How can a small protein grip a surface where aromatic and aliphatic side chains lie among charged groups and exposed loop backbone? Covering the nonpolar patches also displaces water from their polar neighbors, which then need new partners. The target posing this problem is lipoprotein NlpI from Marine Group I, possibly a single domain of it, and the design is an 86-residue minibinder.

Target sequence: MSIDKGKSEGGEHDYSNDDELWALVDGFDDLPEDTSFEMAINYYDNALKIKPDHPVLLYRKGGFLCDADNYEEAIKIMDKILEIDSRYVDALFLKSKILSVIGKTEESKECKDRAEKMKEVLFCNQ

Starting binder: MIVELRYRGRRVRVVIDEERREVDIILPNEGSAYEPDADEVRFRKEDGRLYVYSPEEERWYLEGYLGFNSNTALYLIRKALERAAQ

The predicted pose of the binder on its target:
């Protein structure tokens, strides 16, 4: 029944009980299939007016920027997520994939190595 | 016990094992840190902790930080448990 064990909020950034967030995330899938990437990005920009700088919403926007081949803006969004929370490993890995696609192999490896190191810190001590 | 939910136009099954106090879910991979190229990611919630499965190593790893996939897993597990309690 209960999933709240009273840990020191060690599941950092547990947003799973934020029903407003998940309504915004799930609501995108109700848009028409012919929704352009620009309209998809606008959807999440509007969601971010409701929940400013929320990493989950930023991550979704970054994904659509990547789908639209707007790699530079996608990287900026991943960097913004990491400014808010330097432990957001998914943003590091997505940034690494984007850097690889645009041929910045050394920066991609640095991001991937940072993400792998972060995984070890976050998982092996618990 | 199995609870089926909709997520992103797909049916997602949440497997609740009351004897072991475990709840399992398999989700589409939306950029997982563990298996960035895998199609799906498997999570288990047990005793208030979330674990992710590594098929290559055949073992579970504790999720110490919640990203997008793991937040989605916890959300859907909560919805499944709420539905099962009705």
């Amino acid at each position: 029944m209960s999933i709240d064990k009273g840990k020191s909020e060690g599941g950092e950034h547990d947003y799973s009980n934020d029903d407003e967030l998940w309504a915004l995330v799930d609501g995108f899938d109700d848009l028409p299939e012919d929704t352009s990437f620009e309209m998809a990005i606008n959807y999440y920009d509007n969601a971010l007016k409701i929940k400013p700088d929320h990493p989950v919403l930023l991550y979704r926007k970054g994904g659509f920027l990547c789908d639209a081949d707007n790699y530079e803006e996608a990287i900026k969004i991943m960097d913004k997520i990491l400014e808010i929370d330097s432990r957001y490993v998914d943003a590091l890995f997505l940034k690494s994939k984007i850097l690889s696609v645009i041929g910045k192999t050394e920066e991609s490896k640095e991001c991937k190595d940072r993400a792998e190191k972060m995984k070890e810190v976050l998982f092996c001590n618990q | 016990m199995i609870v089926e939910l909709r997520y992103r136009g797909r049916r997602v099954r949440v497997v609740i094992d009351e004897e072991r106090r475990e709840v399992d879910i398999i989700l589409p991979n939306e950029g997982s840190a563990y298996e960035p190229d895998a199609d799906e990611v498997r999570f288990r919630k047990e005793d208030g902790r979330l674990y992710v499965y590594s098929p290559e190593e055949e073992r579970w790893y504790l999720e110490g930080y919640l990203g997008f996939n793991s937040n989605t897993a916890l959300y859907l597990i909560r919805k499944a448990l709420e539905r099962a309690a009705q």

All structures and shifts in binding described here are computed, and none is confirmed by measurement. Each trial makes changes to the best binder so far, called the parent sequence, and is compared with it.

What does F68K+R78H+A85F do to the starting binder?

Prediction: It ranks lower. In the binder's helix, F68 lies against target V56, Y59 and R60, R78 forms a salt bridge with target D19, and A85 has no steady contact. The variant cannot be placed reliably, so its contacts are unknown, but losing either the ring or the bridge could be costly.

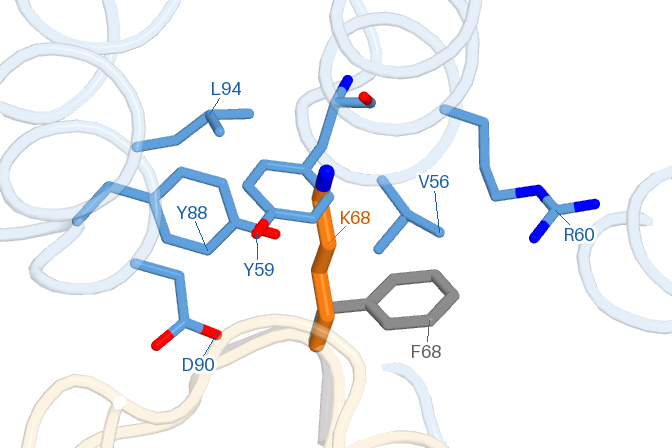
F68K overlaid on the parent pose near target V56, Y59 and R60, with the old side chain gray, the new one orange and target residues blue. Each close-up shows one of several predicted models, with close polar atoms joined by dashes; some don't hold up in repeat predictions, and the text doesn't count them.

How does L62H+L74I fare?

Prediction: Predicted affinity falls. Binder L62, on a strand, rests against target Q126, and helical L74 against target S16. Histidine adds polarity, while isoleucine branches close to the backbone and suits a helix less well. Either might matter, but no dependable complex emerges to show how.

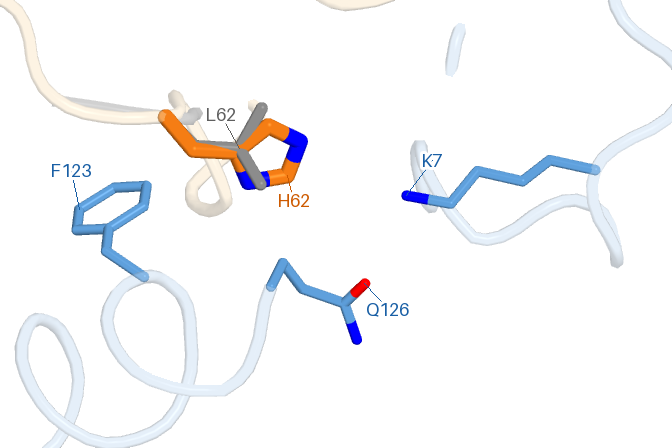
L62H overlaid on the parent pose, with target K7, F123 and Q126.

What follows from R78K+A85Q?

Prediction: The variant scores below the parent sequence, and its placement is uncertain. Besides pairing with target D19, binder R78 hydrogen bonds to target N17 and the S16 backbone. Lysine keeps the charge but may not reach all the partners of arginine's broad guanidinium group. A85Q could also contribute.

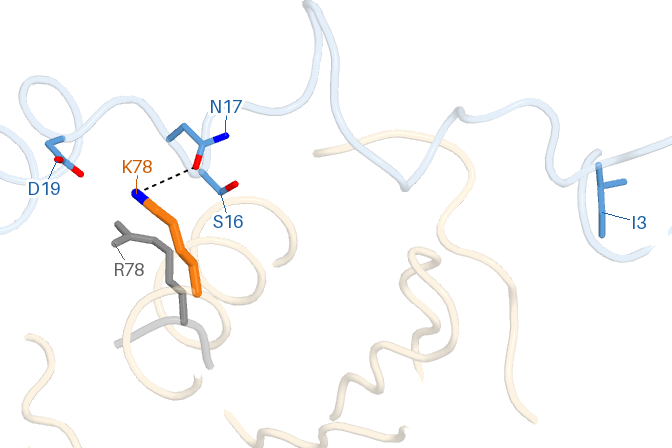
R78K beside target S16, N17 and D19.

Where does P36E+R59E+G64Q rank?

Prediction: It ranks higher and becomes the parent sequence. Binder loop residue P36 has a backbone hydrogen bond to target K97, which E36 only grazes. On the binder's strand, E59 brushes target N125 where R59 has no steady partner, and in the following loop Q64 makes light contact with target V121 and L122, much as G64 does with L122 and F123. The binder shifts and gives up some interactions, including its Y75 hydrogen bond to target D26. These contacts do not explain the gain.

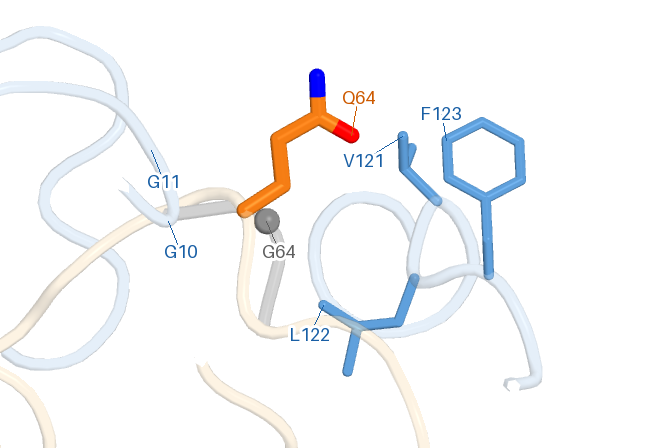
G64Q with target V121, L122 and F123.

What is the effect of E30P+L62E?

Prediction: The pair is computed to be unfavorable. Binder loop residue E30 forms a salt bridge with target R60 and a backbone hydrogen bond with target Y59, whereas proline merely skims R60. Binder position 62 trades a faint contact with target L122 for one with K119. The pose moves, and binder A33 loses target F93 and K119, so a disturbed loop is a plausible cause.

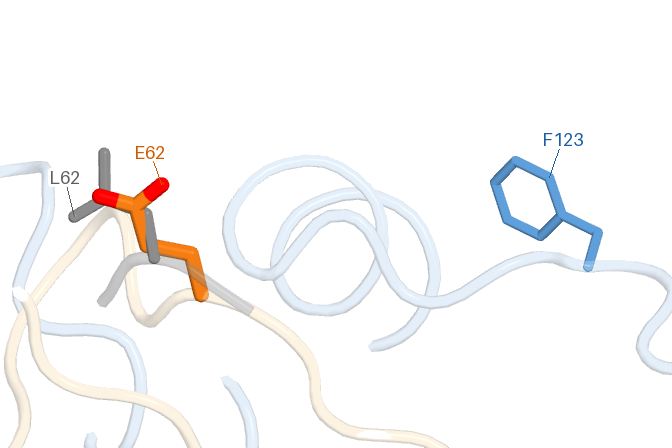
L62E near target F123.

What happens with L50N+Y61F?

Prediction: Predicted affinity falls sharply, and the binding geometry is unresolved. Both are binder strand positions: Y61 leans on target F123, while L50 has no steady target contact. The missing hydroxyl may matter, or polar asparagine may weaken the binder's own fold.

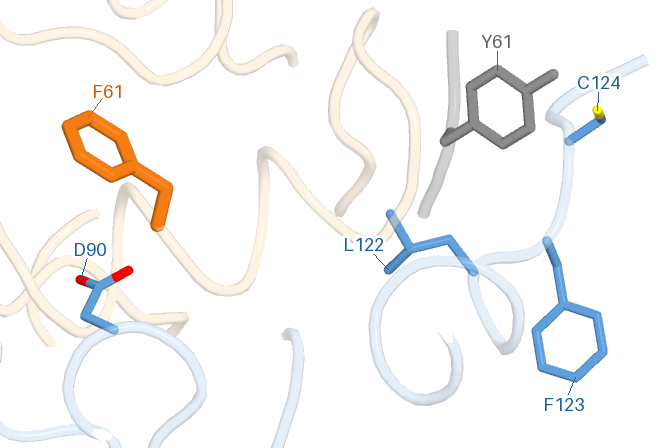
Y61F superimposed on the parent pose, with target D90, L122 and F123.

How does Y51L+Y75V compare with the parent sequence?

Prediction: It is predicted to bind worse. Binder Y75 extends from the helix onto target S16 and W22, and strand residue Y51 has no lasting contact. Valine is probably too short to cover the same surface, although the variant gives no trustworthy arrangement to inspect.

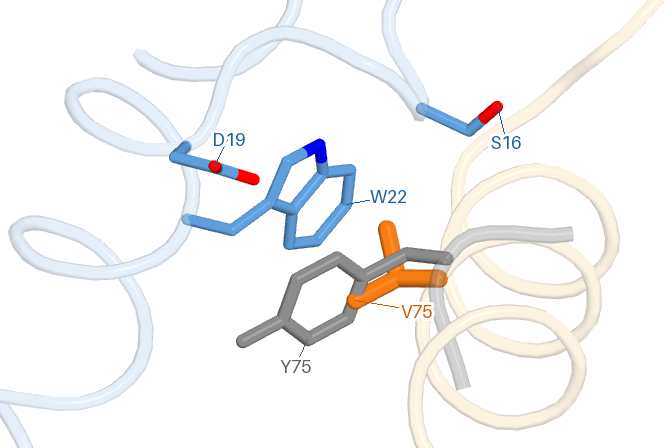
Y75V beside target S16, D19 and W22.

What comes of Y7H+L62F+Y75I?

Prediction: This trial ranks far lower, without a settled pose. On the binder's strands, Y7 only brushes target D26 and D29, and L62 target L122. Y75 has the firmest contacts of the three, which makes the loss of its ring beside target W22 a reasonable suspect.

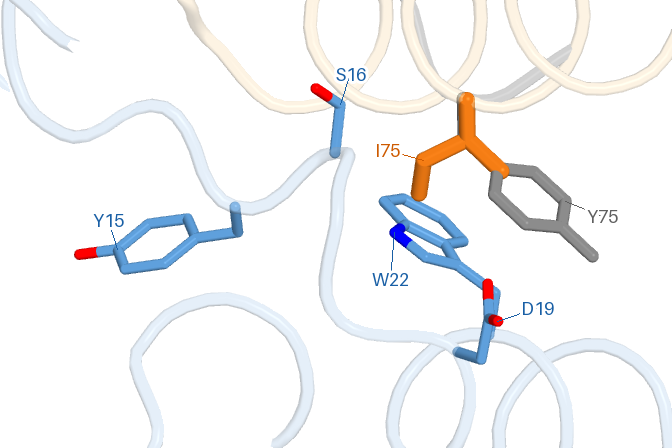
Y75I overlaid on the parent pose among target Y15, S16, D19 and W22.

How does the binder respond to R8A+E36D+L50E?

Prediction: It scores far below the parent sequence and cannot be positioned with confidence. Alanine removes the charge that binder loop residue R8 pairs with target D29, though also a possible repulsion from target R60. Binder E36 has only a marginal contact with target K97 to lose. L50E, like L50N, might unsettle the fold by replacing a nonpolar strand residue.

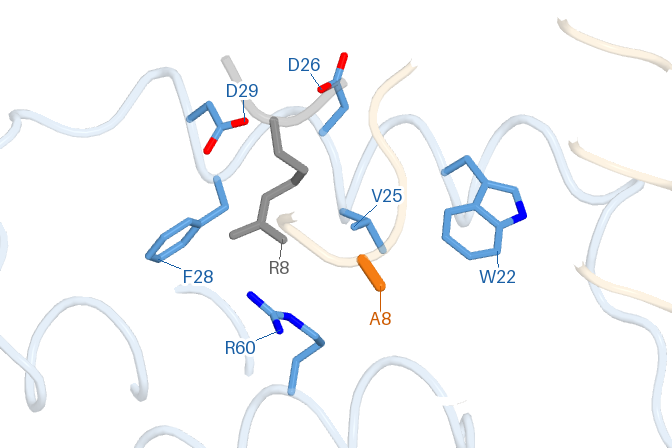
R8A superimposed on the parent pose near target D26, D29 and R60.

What does A33Q+F68W+Y75S do?

Prediction: The combination is computed to be strongly unfavorable. Binder loop residue A33 sits against target F93, and binder F68 nestles among target W22, V25, V56, Y59 and R60. Enlarging both may crowd the interface, while serine removes the binder's Y75 ring. The new contacts are too uncertain to separate these effects.

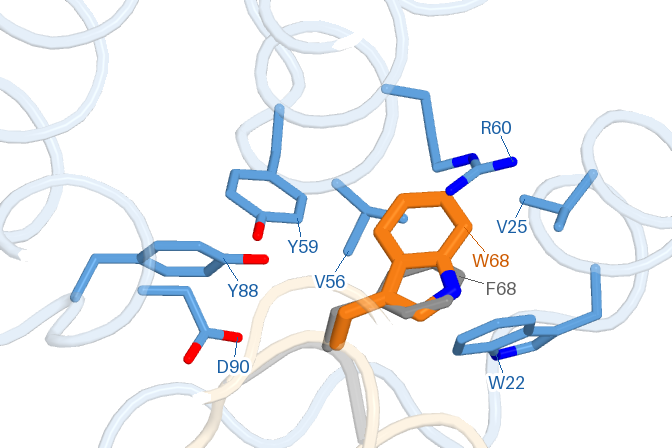
F68W overlaid on the parent pose amid target W22, V25, V56, Y59 and R60.

How does L66Y+T72E fare?

Prediction: Predicted affinity rises greatly, and both changes join the parent sequence. In the binder's loop, L66 rests on target D14, whereas Y66 lightly touches target H13, R87, Y88 and V89. In the helix, E72 lies against target W22 as T72 does. Binder G31 gains a backbone hydrogen bond to target Y59, and binder R78 loses its packing against target N17. Glutamate favors a helix more than threonine does, which may help, but the contacts explain little of so large a gain and neither change can be credited alone.

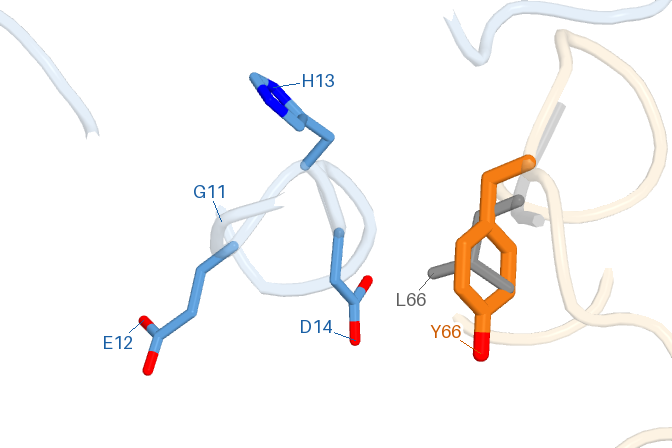
L66Y with target G11, E12, H13 and D14.

Where does Y51T+E59H+Y75Q rank?

Prediction: It ranks far lower, with no reliable model of the complex. Binder strand residues Y51 and E59 have no steady target partners, so the evident loss is the Y75 ring against target S16 and W22. Flexible, polar glutamine may replace it poorly, though effects on the fold remain possible.

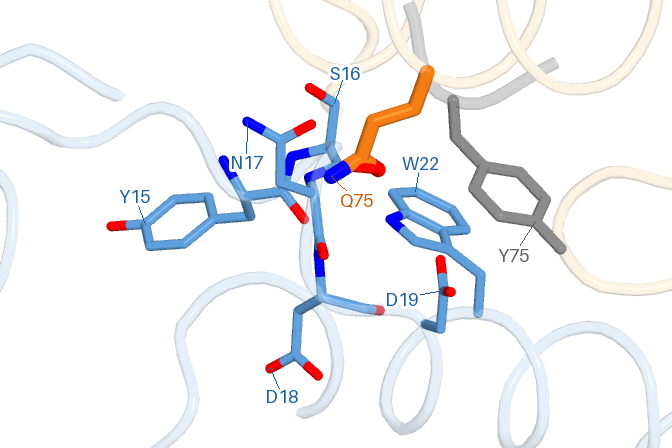
Y75Q superimposed on the parent pose near target S16, D19 and W22.

What is the result of Y61T+F68W+E72M?

Prediction: The variant is predicted to bind much worse. Binder W68 keeps the neighbors of F68, and M72 still meets target W22, but T61 lacks the contact Y61 makes with target V121. Elsewhere, binder E30 and G31 lose their backbone hydrogen bonds to target Y59, and binder A33 leaves target V89. New contacts, from binder S32 to target Y59 and F93 and from binder Y7 to target W22, apparently do not compensate. Keeping local contacts does not ensure that the rest of an interface stays intact.

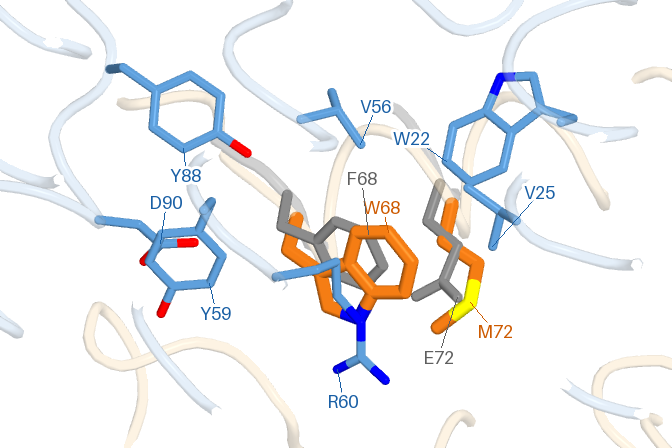
F68W and E72M with target W22, V25, V56, Y59 and R60.

What follows from S32D+L74F?

Prediction: Predicted affinity falls steeply, leaving the binder's position in doubt. Its loop residue S32 lies at the edge of target D90 and F93, so aspartate could introduce repulsion from D90. Phenylalanine may also fit poorly where binder L74 meets target S16.

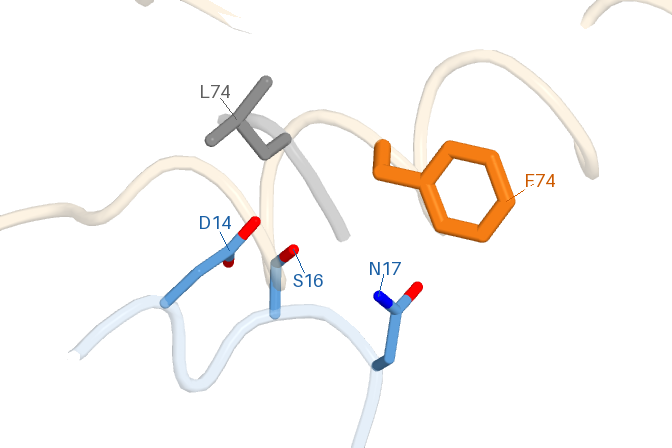
L74F overlaid on the parent pose beside target D14, S16 and N17.

How does F68M+Y75S compare?

Prediction: It scores far below the parent sequence. Binder F68 and Y75 both touch target W22, and this trial removes both rings from the helix. Reduced nonpolar burial is a likely cause, though there is no credible structure of the variant complex to check.

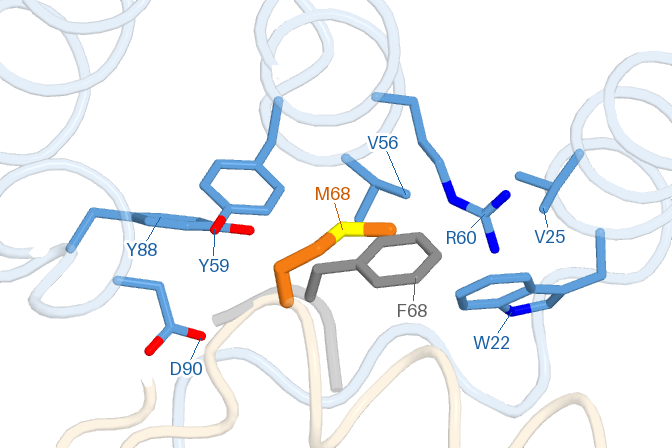
F68M among target W22, V25, V56, Y59 and R60.

What happens with L74M+Y75Q?

Prediction: The pair is computed to be highly unfavorable, and its contacts cannot be assigned. Binder L74 and Y75 together cover target S16, with Y75 also reaching target W22. Two flexible replacements may offer a less well-formed surface to that part of the target.

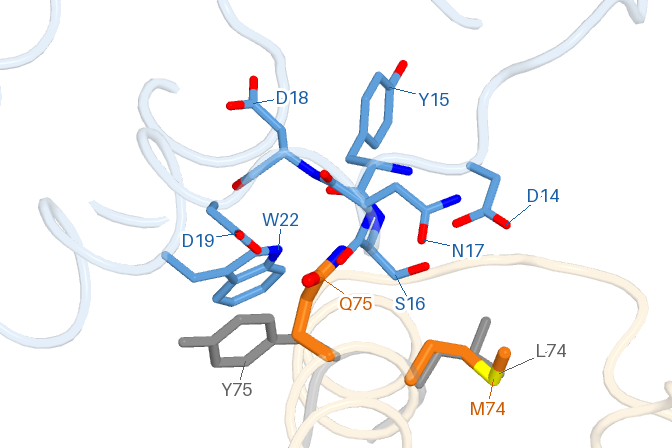
L74M and Y75Q superimposed on the parent pose, with target Y15, S16, N17 and W22.

What is the effect of Y66F+F68M?

Prediction: The variant ranks much lower. Binder F66 settles against target H13 in place of tyrosine's scattered light contacts, while M68 keeps most partners of F68 but misses target V25. Binder Q64 gains a backbone hydrogen bond to target R87. However, binder E30 and G31 lose theirs to target Y59, and binder N71 loses its bond to the target S16 backbone. The Y59 bonds also vanish with Y61T+F68W+E72M, suggesting that phenylalanine at binder position 68 helps seat that loop.

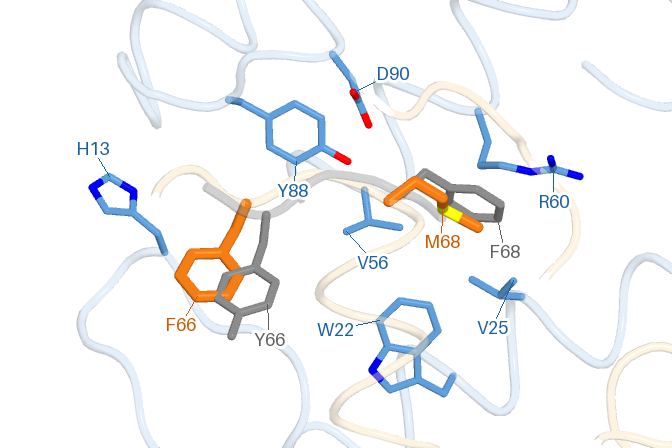
Y66F and F68M with target H13, W22, V25 and V56.

The best design overall carries P36E+R59E+G64Q+L66Y+T72E. It ranks far higher than the starting binder, and its interface is modelled with confidence.

Final binder: MIVELRYRGRRVRVVIDEERREVDIILPNEGSAYEEDADEVRFRKEDGRLYVYSPEEEEWYLEQYYGFNSNEALYLIRKALERAAQ

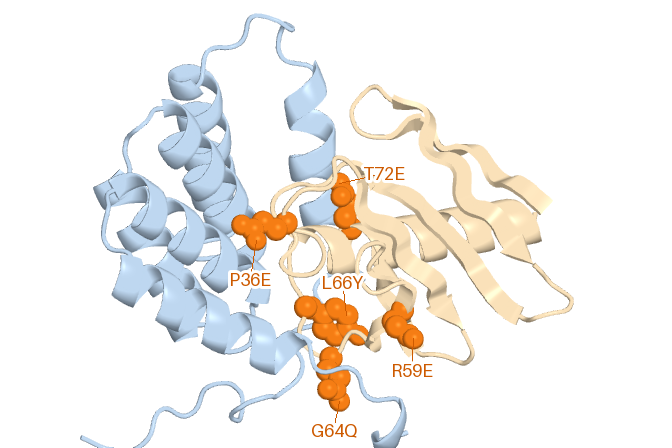
The final complex, with the target pale blue, the binder pale orange and side chains that differ from the start as orange spheres.

What does this target want from a binder?

The predictions favor a helix that combines nonpolar packing with well-placed polar groups. Binder F68 fills the site formed by target W22, V25, V56, Y59 and R60, L74 and Y75 cover target S16, and Y75 and E72 adjoin target W22. Binder N71 offers an amide to the backbone of target Y15 and S16, while R78 offers a guanidinium group to target S16, N17 and D19.

Around the helix, the favored loops match local charges: binder R8 pairs with target D29, binder E30 with target R60 and, in the final model, binder E36 with target K112. The binder's small G31 and A33 bring backbone close to target Y59 and D90, respectively. Binder Y66 and E72 are favored together, as are E36, E59 and Q64.

Since no trial isolates a change, the cautions rest on combinations. The predictions argue against replacing binder Y75 with a nonaromatic residue, exchanging F68, L74 or R78 even for similar side chains, altering Y61, making L50 polar, or removing the charges of R8 and E30.